The target is head decoration protein.

Target sequence: MAIKKNVVLASTGATAGYHVIGNVSIDVLSGTTVASINSYVSEETHKAGKQALQLSASIAVEGVPEENEGAVSYIHRRLIEAKPADDKPVAGQPTLYNALDRYMLAGGVIVA

Starting minibinder: SDYEFIMRIDNFAAYRLGNGRVLVVYRSSDPGSDIEVQYYLRPGISEEDIRAFILRLKRQIVNQ

Predicted structure:
Amino acid sequence: MAIKKNVVLASTGATAGYHVIGNVSIDVLSGTTVASINSYVSEETHKAGKQALQLSASIAVEGVPEENEGAVSYIHRRLIEAKPADDKPVAGQPTLYNALDRYMLAGGVIVA
Amino acid sequence: SDYEFIMRIDNFAAYRLGNGRVLVVYRSSDPGSDIEVQYYLRPGISEEDIRAFILRLKRQIVNQ
């Protein structure tokens, strides 16, 4: 399972088209879910075992999975959500390793 | 960071962290599944409540 979307990575200026989640971290008290994202040029480069363009970058979402949805399904659904028209800069987000824009993957396509 | 093992139920393992929080880690046994899920629970949660939490997650995963 991954997300397909062409994104120009700020770290390199390279375009990544295939984004794979490595970790999902859920803080039950704070109500926050964080995904680690490995971004590849394409699905083909990932399947061929080529190096990711960016490893272990993080996107945080507010909320945790509810009892009727698995954590992996939940975070993929949340990551592709459209940016809200009234979205404010996220000044109070937790300090995260390689933090990415919350809506970097908005409008992406979830693939198996 | 030191981990103190608490329990394992199927593909779930629970550890106490150095900050006193409980970490529950899930990793699928399916070939080709590499996603690890980590749940950070409150400090001082009882073993009974950890077990109940894991069993709820296990039901959730089975229903995916």
């Amino acid at each position: 399972m991954a997300i397909k979307k062409n994104v120009v990575l700020a770290s390199t200026g390279a375009t990544a088209g295939y984004h794979v989640i490595g970790n999902v971290s859920i803080d039950v008290l704070s109500g926050t879910t964080v995904a680690s994202i490995n971004s590849y040029v394409s699905e083909e480069t990932h399947k061929a075992g080529k190096q990711a363009l960016q490893l272990s970058a993080s996107i945080a979402v507010e909320g945790v999975p509810e009892e009727n949805e698995g954590a992996v399904s939940y975070i993929h659904r949340r990551l592709i959500e459209a940016k809200p028209a009234d979205d404010k800069p996220v000044a109070g987000q937790p300090t995260l390793y390689n933090a990415l824009d919350r809506y970097m993957l908005a409008g992406g396509v979830i693939v198996a | 960071s030191d981990y103190e093992f608490i329990m394992r139920i199927d593909n779930f393992a629970a550890y106490r962290l150095g900050n006193g929080r409980v970490l529950v880690v899930y990793r699928s046994s399916d070939p080709g599944s590499d996603i690890e899920v980590q749940y950070y629970l409150r400090p001082g949660i009882s073993e009974e409540d950890i077990r109940a939490f894991i069993l709820r997650l296990k039901r959730q995963i089975v229903n995916q």

All structures and binding outcomes described here were computed, and none was measured in an experiment.

The first variant, P31H, came out ahead of the starting design in the prediction. Proline, in a binder loop, had made no lasting contact with the target, whereas histidine rested against target A112. Binder R21 also picked up target L29, and binder S33 hydrogen-bonded to the backbone of target M1, while binder V37 and Q38 lost their packing against target V24 and S25, respectively. Proline restricts the backbone, so freeing the loop may have mattered more than adding histidine. This variant became the parent sequence, the design on which further swaps were made.

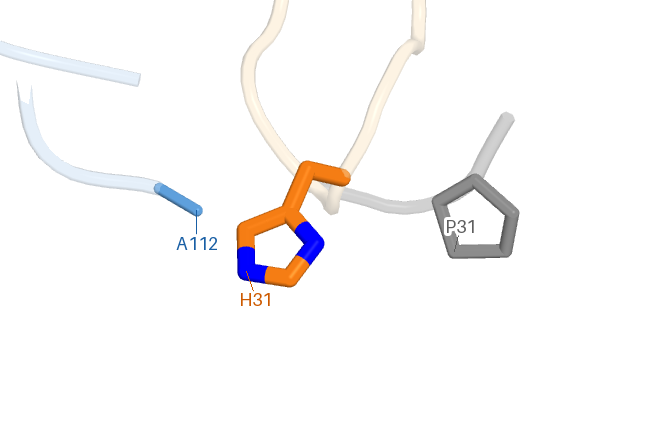
P31H near target A112, with the old binder laid onto the new pose, the old side chain gray, the new one orange and the target residue blue. In every panel, a dashed line is a polar contact in that particular model; some don't hold up in repeat predictions, and the text doesn't count them.

Combining S33L with Q38S put the design far behind the parent sequence in the prediction. In the loop, leucine only grazed target M1, where serine had made a hydrogen bond. On the binder's fourth strand, S38 kept the backbone hydrogen bonds to target V24 and I26 but lost glutamine's bond to target S25. Packing shifted too, with losses at target I21 and L29 and gains at V24 and V28. Leucine has no hydroxyl, and serine may be too short to reach S25, so either swap could have done the damage. Both were dropped.

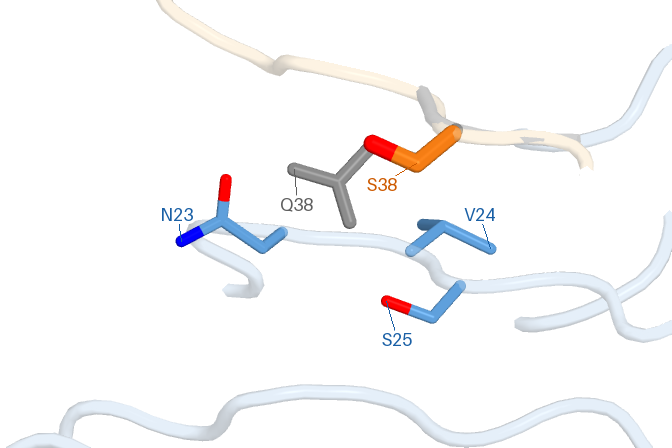
Q38S with target N23, V24 and S25.

E36S, also on the fourth strand, came out level with the parent sequence. Serine preserved the backbone pairing with target G22 and V24 and added a hydrogen bond to target N23, while neighboring binder V37 lost contact with target A71. The extra bond brought no net predicted benefit, and glutamate stayed.

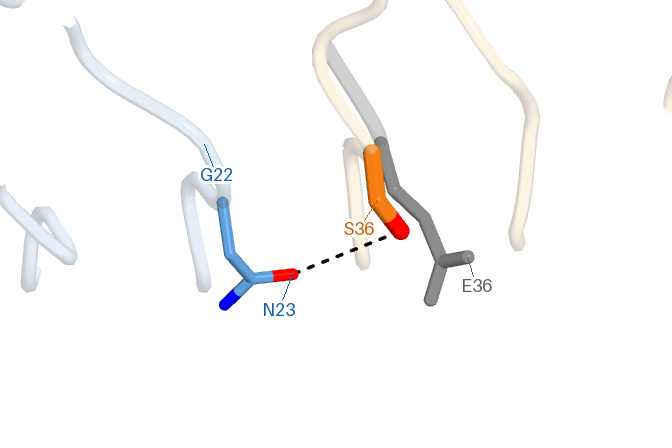
E36S beside target G22 and N23.

With H31G, the prediction hardly moved. Histidine's contact with target A112 gave way to a backbone hydrogen bond between glycine and target M1. That a residue with no side chain did as well supports the idea that the earlier gain came from removing proline. The parent sequence kept H31.

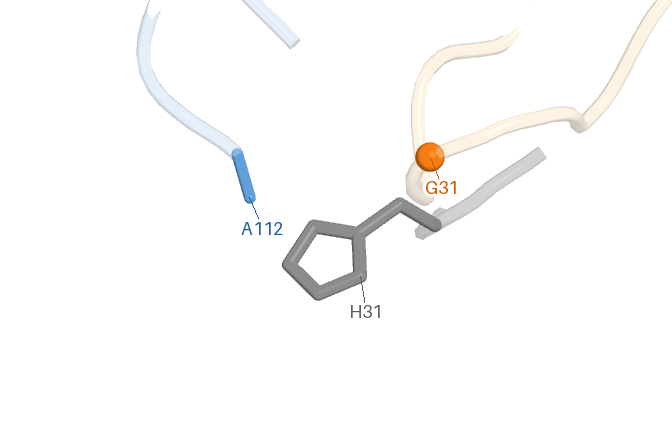
H31G shown with target A112.

The variant carrying E36R and Q38E came out ahead in the prediction. Position 36 still paired with the backbone of target G22 and V24, and E38, like glutamine before it, paired with target V24 and I26 and hydrogen-bonded to S25. Elsewhere, binder S33 lost its bond to target M1, so the contacts do not explain the gain. Rearranging the charges along the strand may have helped, but neither swap was tested alone. Both were carried into the new parent sequence.

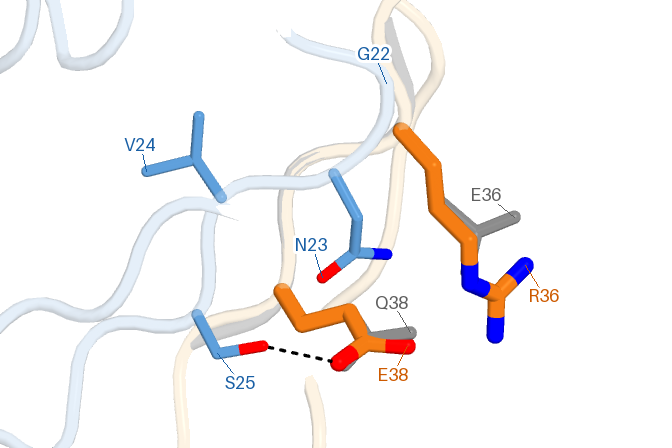
E36R and Q38E across from target G22, N23, V24 and S25.

R36Q finished about even with this new parent sequence. Glutamine made the same backbone bonds to target G22 and V24 as arginine, which suggests that a positive charge was not needed here. The swap was not kept.

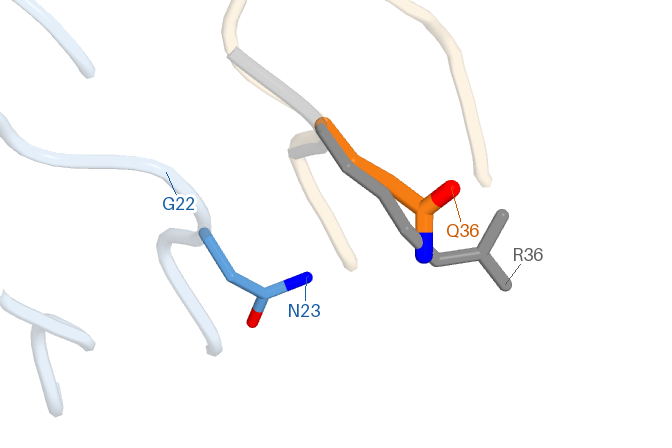
R36Q with target G22 and N23.

Swapping in Y39F made no real difference to the prediction. Either ring on the fourth strand lay against target I26, so the contact probably depended on the aromatic surface, with little help from the hydroxyl. Tyrosine remained.

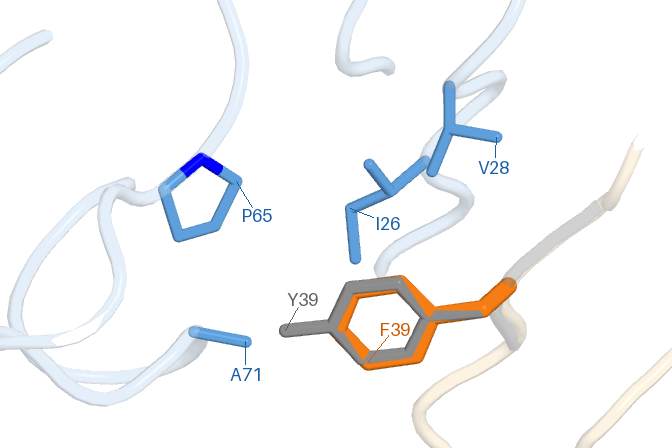
Y39F among target I26, V28, P65 and A71.

The R36V variant came out neither ahead nor behind. Pairing with target G22 and V24 held, and binder S33 regained its hydrogen bond to the backbone of target M1. Valine generally suits a β-strand, but that brought no visible advantage here, and it was not adopted.

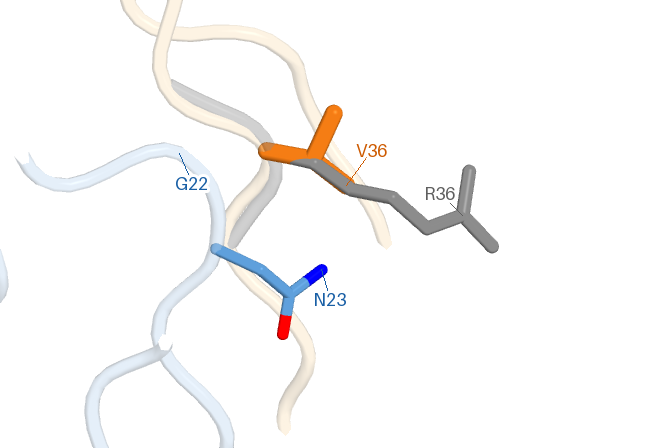
R36V next to target G22 and N23.

Y40F left the prediction essentially unchanged. This fourth-strand position bonded to target I26 and V28 through its backbone, which phenylalanine did just as tyrosine had. The hydroxyl appeared dispensable, although the parent sequence retained it.

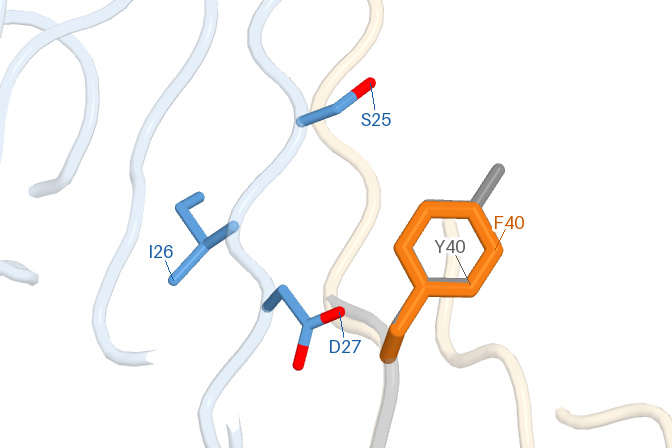
Y40F alongside target S25, I26 and D27.

Together, H31K and Y40F also came out level. In the current parent sequence, binder H31 leaned on target M1, and lysine made only glancing contact there. F40 again kept the backbone bonds to target I26 and V28. Since Y40F alone had been neutral, position 31 seemed to tolerate yet another replacement for proline. Neither swap went forward.

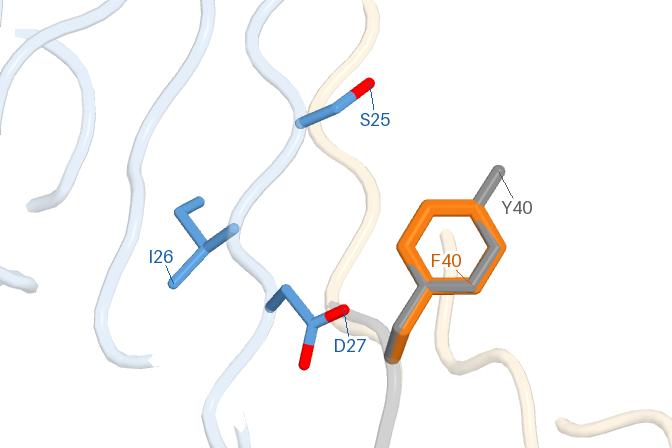
The Y40F swap of this pair, with target S25, I26 and D27.

R36M tied with the parent sequence in the prediction. Methionine maintained the pairing with target G22 and V24 and added a backbone-mediated hydrogen bond to target N23. As with serine earlier, engaging N23 from this position gave no clear return, so arginine stayed.

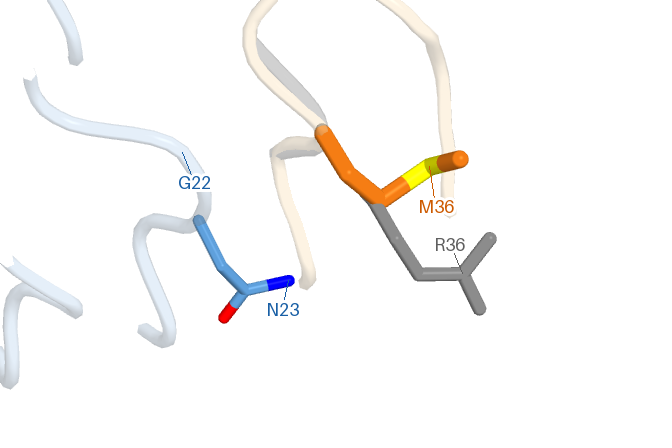
R36M near target G22 and N23.

On the binder's third strand, R21V came out about even. Arginine had formed a salt bridge with target D27, and valine had no persistent contact with the target at all. One possible reason the loss cost so little is that surface salt bridges often barely repay the price of pulling both charges out of water. R21 was retained.

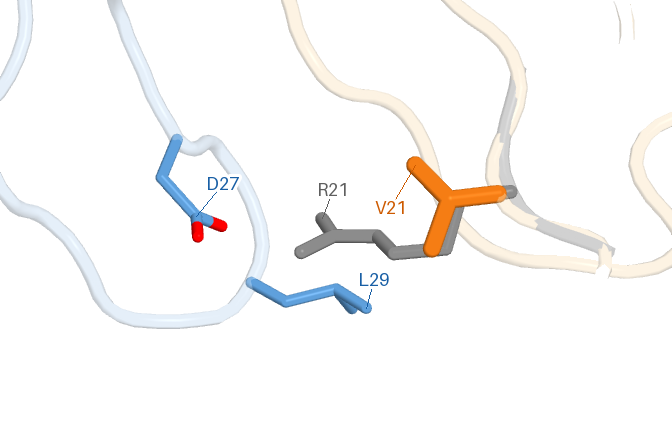
R21V with target D27 and L29.

The prediction for I35V was much the same as for the parent sequence. Valine, one carbon smaller, still sat against target I21, N23 and V72 from the fourth strand. This largely hydrophobic patch apparently accepted either branched side chain, and isoleucine was left in place.

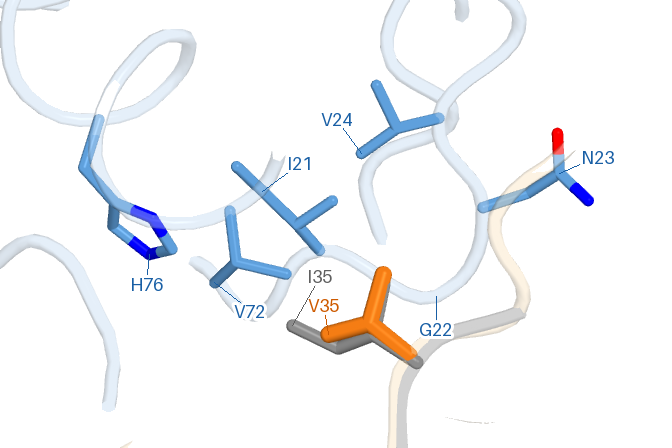
I35V amid target I21, G22, N23, V24, V72 and H76.

R56S, in the binder's first helix, landed level as well. The salt bridge from arginine to target E67 disappeared, and serine made no stable contact in its place. Like the charge pair at position 21, this one seemed to add little to predicted binding. The swap was set aside.

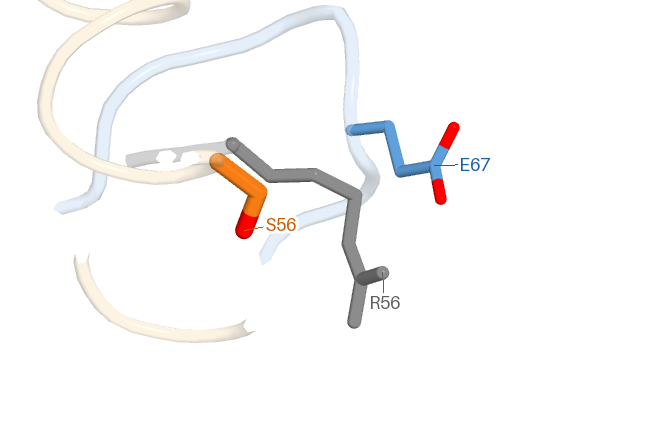
R56S and target E67.

In the same helix, Q60D came out ahead in the prediction. Glutamine had rested on target E67 and hydrogen-bonded to the backbone of target E66 and E67. Aspartate lay against both E67 and N68 and bonded to the backbone of N68 instead. Binder N63 now met target N68 too, and binder Q64 gained hydrogen bonds to target S73 and the backbone of G70.

A short carboxylate is a good acceptor for a backbone NH, and it may have let the binder's C-terminal end settle more closely against this loop. Charge alone would have argued against the swap, given target E66, E67 and E69, so local geometry probably counted for more. This variant became the parent sequence.

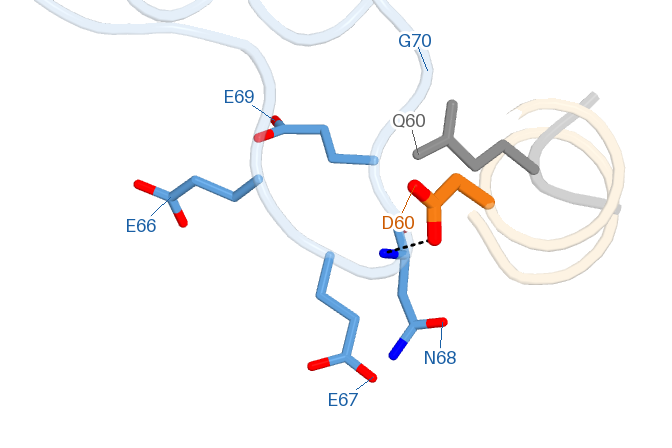
Q60D beside target E66, E67, N68, E69 and G70.

The loop swap D34N came out on a par with the updated parent sequence. Aspartate had only brushed target G22, and asparagine found no consistent partner. The charge at such a peripheral position apparently mattered little, and D34 stayed.

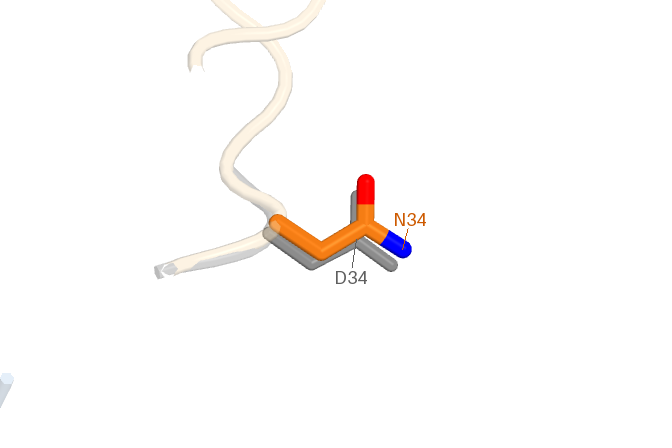
D34N, with no target residue close enough to be drawn.

R36I produced no appreciable shift in the prediction. The backbone bonds to target G22 and V24 persisted, and binder R21 gained packing against target L29. This again fit a position that works mainly through its backbone, and the swap was not taken up.

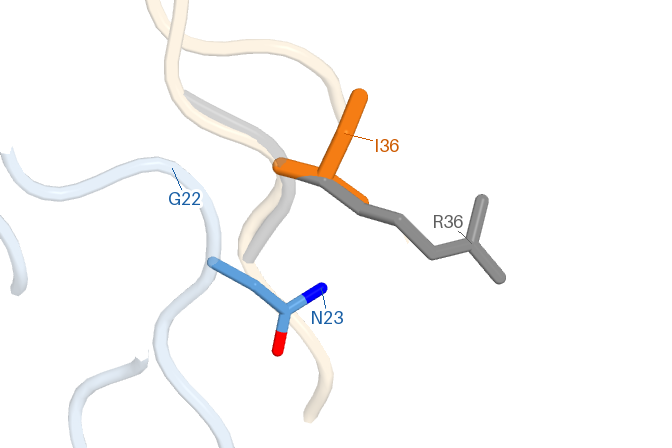
R36I opposite target G22 and N23.

With L41I, the design came out roughly level. Leucine on the fourth strand had nestled against target V28, which isoleucine scarcely reached, and binder Q64 lost its hydrogen bond to target S73. Moving the branch closer to the backbone may have loosened the local fit, though too little to change the outcome. Leucine was kept.

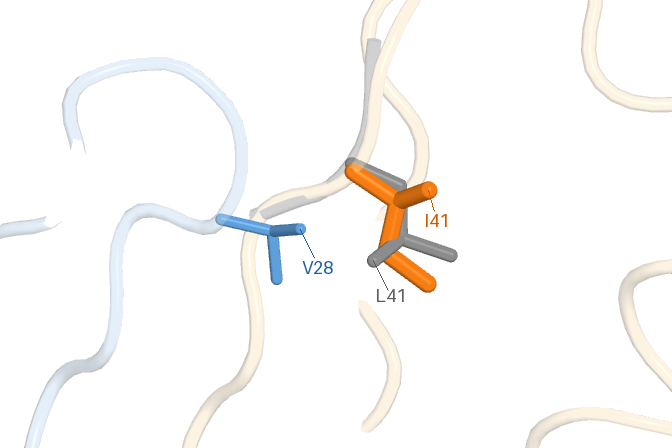
L41I next to target V28.

The best design overall was the Q60D variant, which also carried P31H, E36R and Q38E. It came out far ahead of the starting design in the prediction, and its interface was modelled with confidence.

Final sequence: SDYEFIMRIDNFAAYRLGNGRVLVVYRSSDHGSDIRVEYYLRPGISEEDIRAFILRLKRDIVNQ

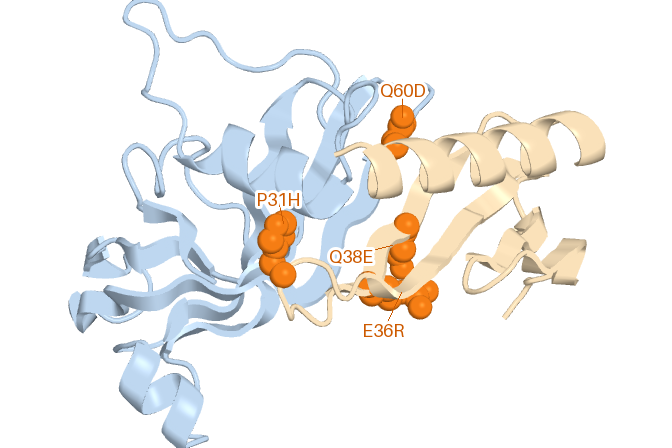
The whole final complex, with the target pale blue, the binder pale orange and the side chains that differ from the start shown as orange spheres.

Against this target, the predictions favor a binder strand that pairs with the target's strand, using the backbone of binder positions 36, 38 and 40 to bond to target G22, V24, I26 and V28. Position 36 accepted charged, polar and hydrophobic side chains, and position 40 took tyrosine or phenylalanine. At 38, the favored designs had a polar side chain long enough to reach target S25, with glutamate in the best one.

Hydrophobic contacts flanked that pairing: isoleucine or valine at binder 35 against target I21 and V72, binder V37 against target A71, an aromatic ring at binder 39 against target I26, and binder L41 and F53 against target V28. Beyond the strand, the predictions favor aspartate at binder 60, with the polar N63 and Q64 engaging target N68, G70 and S73.

They argue against proline at binder 31 and against combining leucine at 33 with serine at 38. The salt bridges from binder 21 and 56 could each be removed with little predicted cost, so they look like lower priorities than the strand pairing, its hydrophobic flank and a close polar fit to the target loop around N68.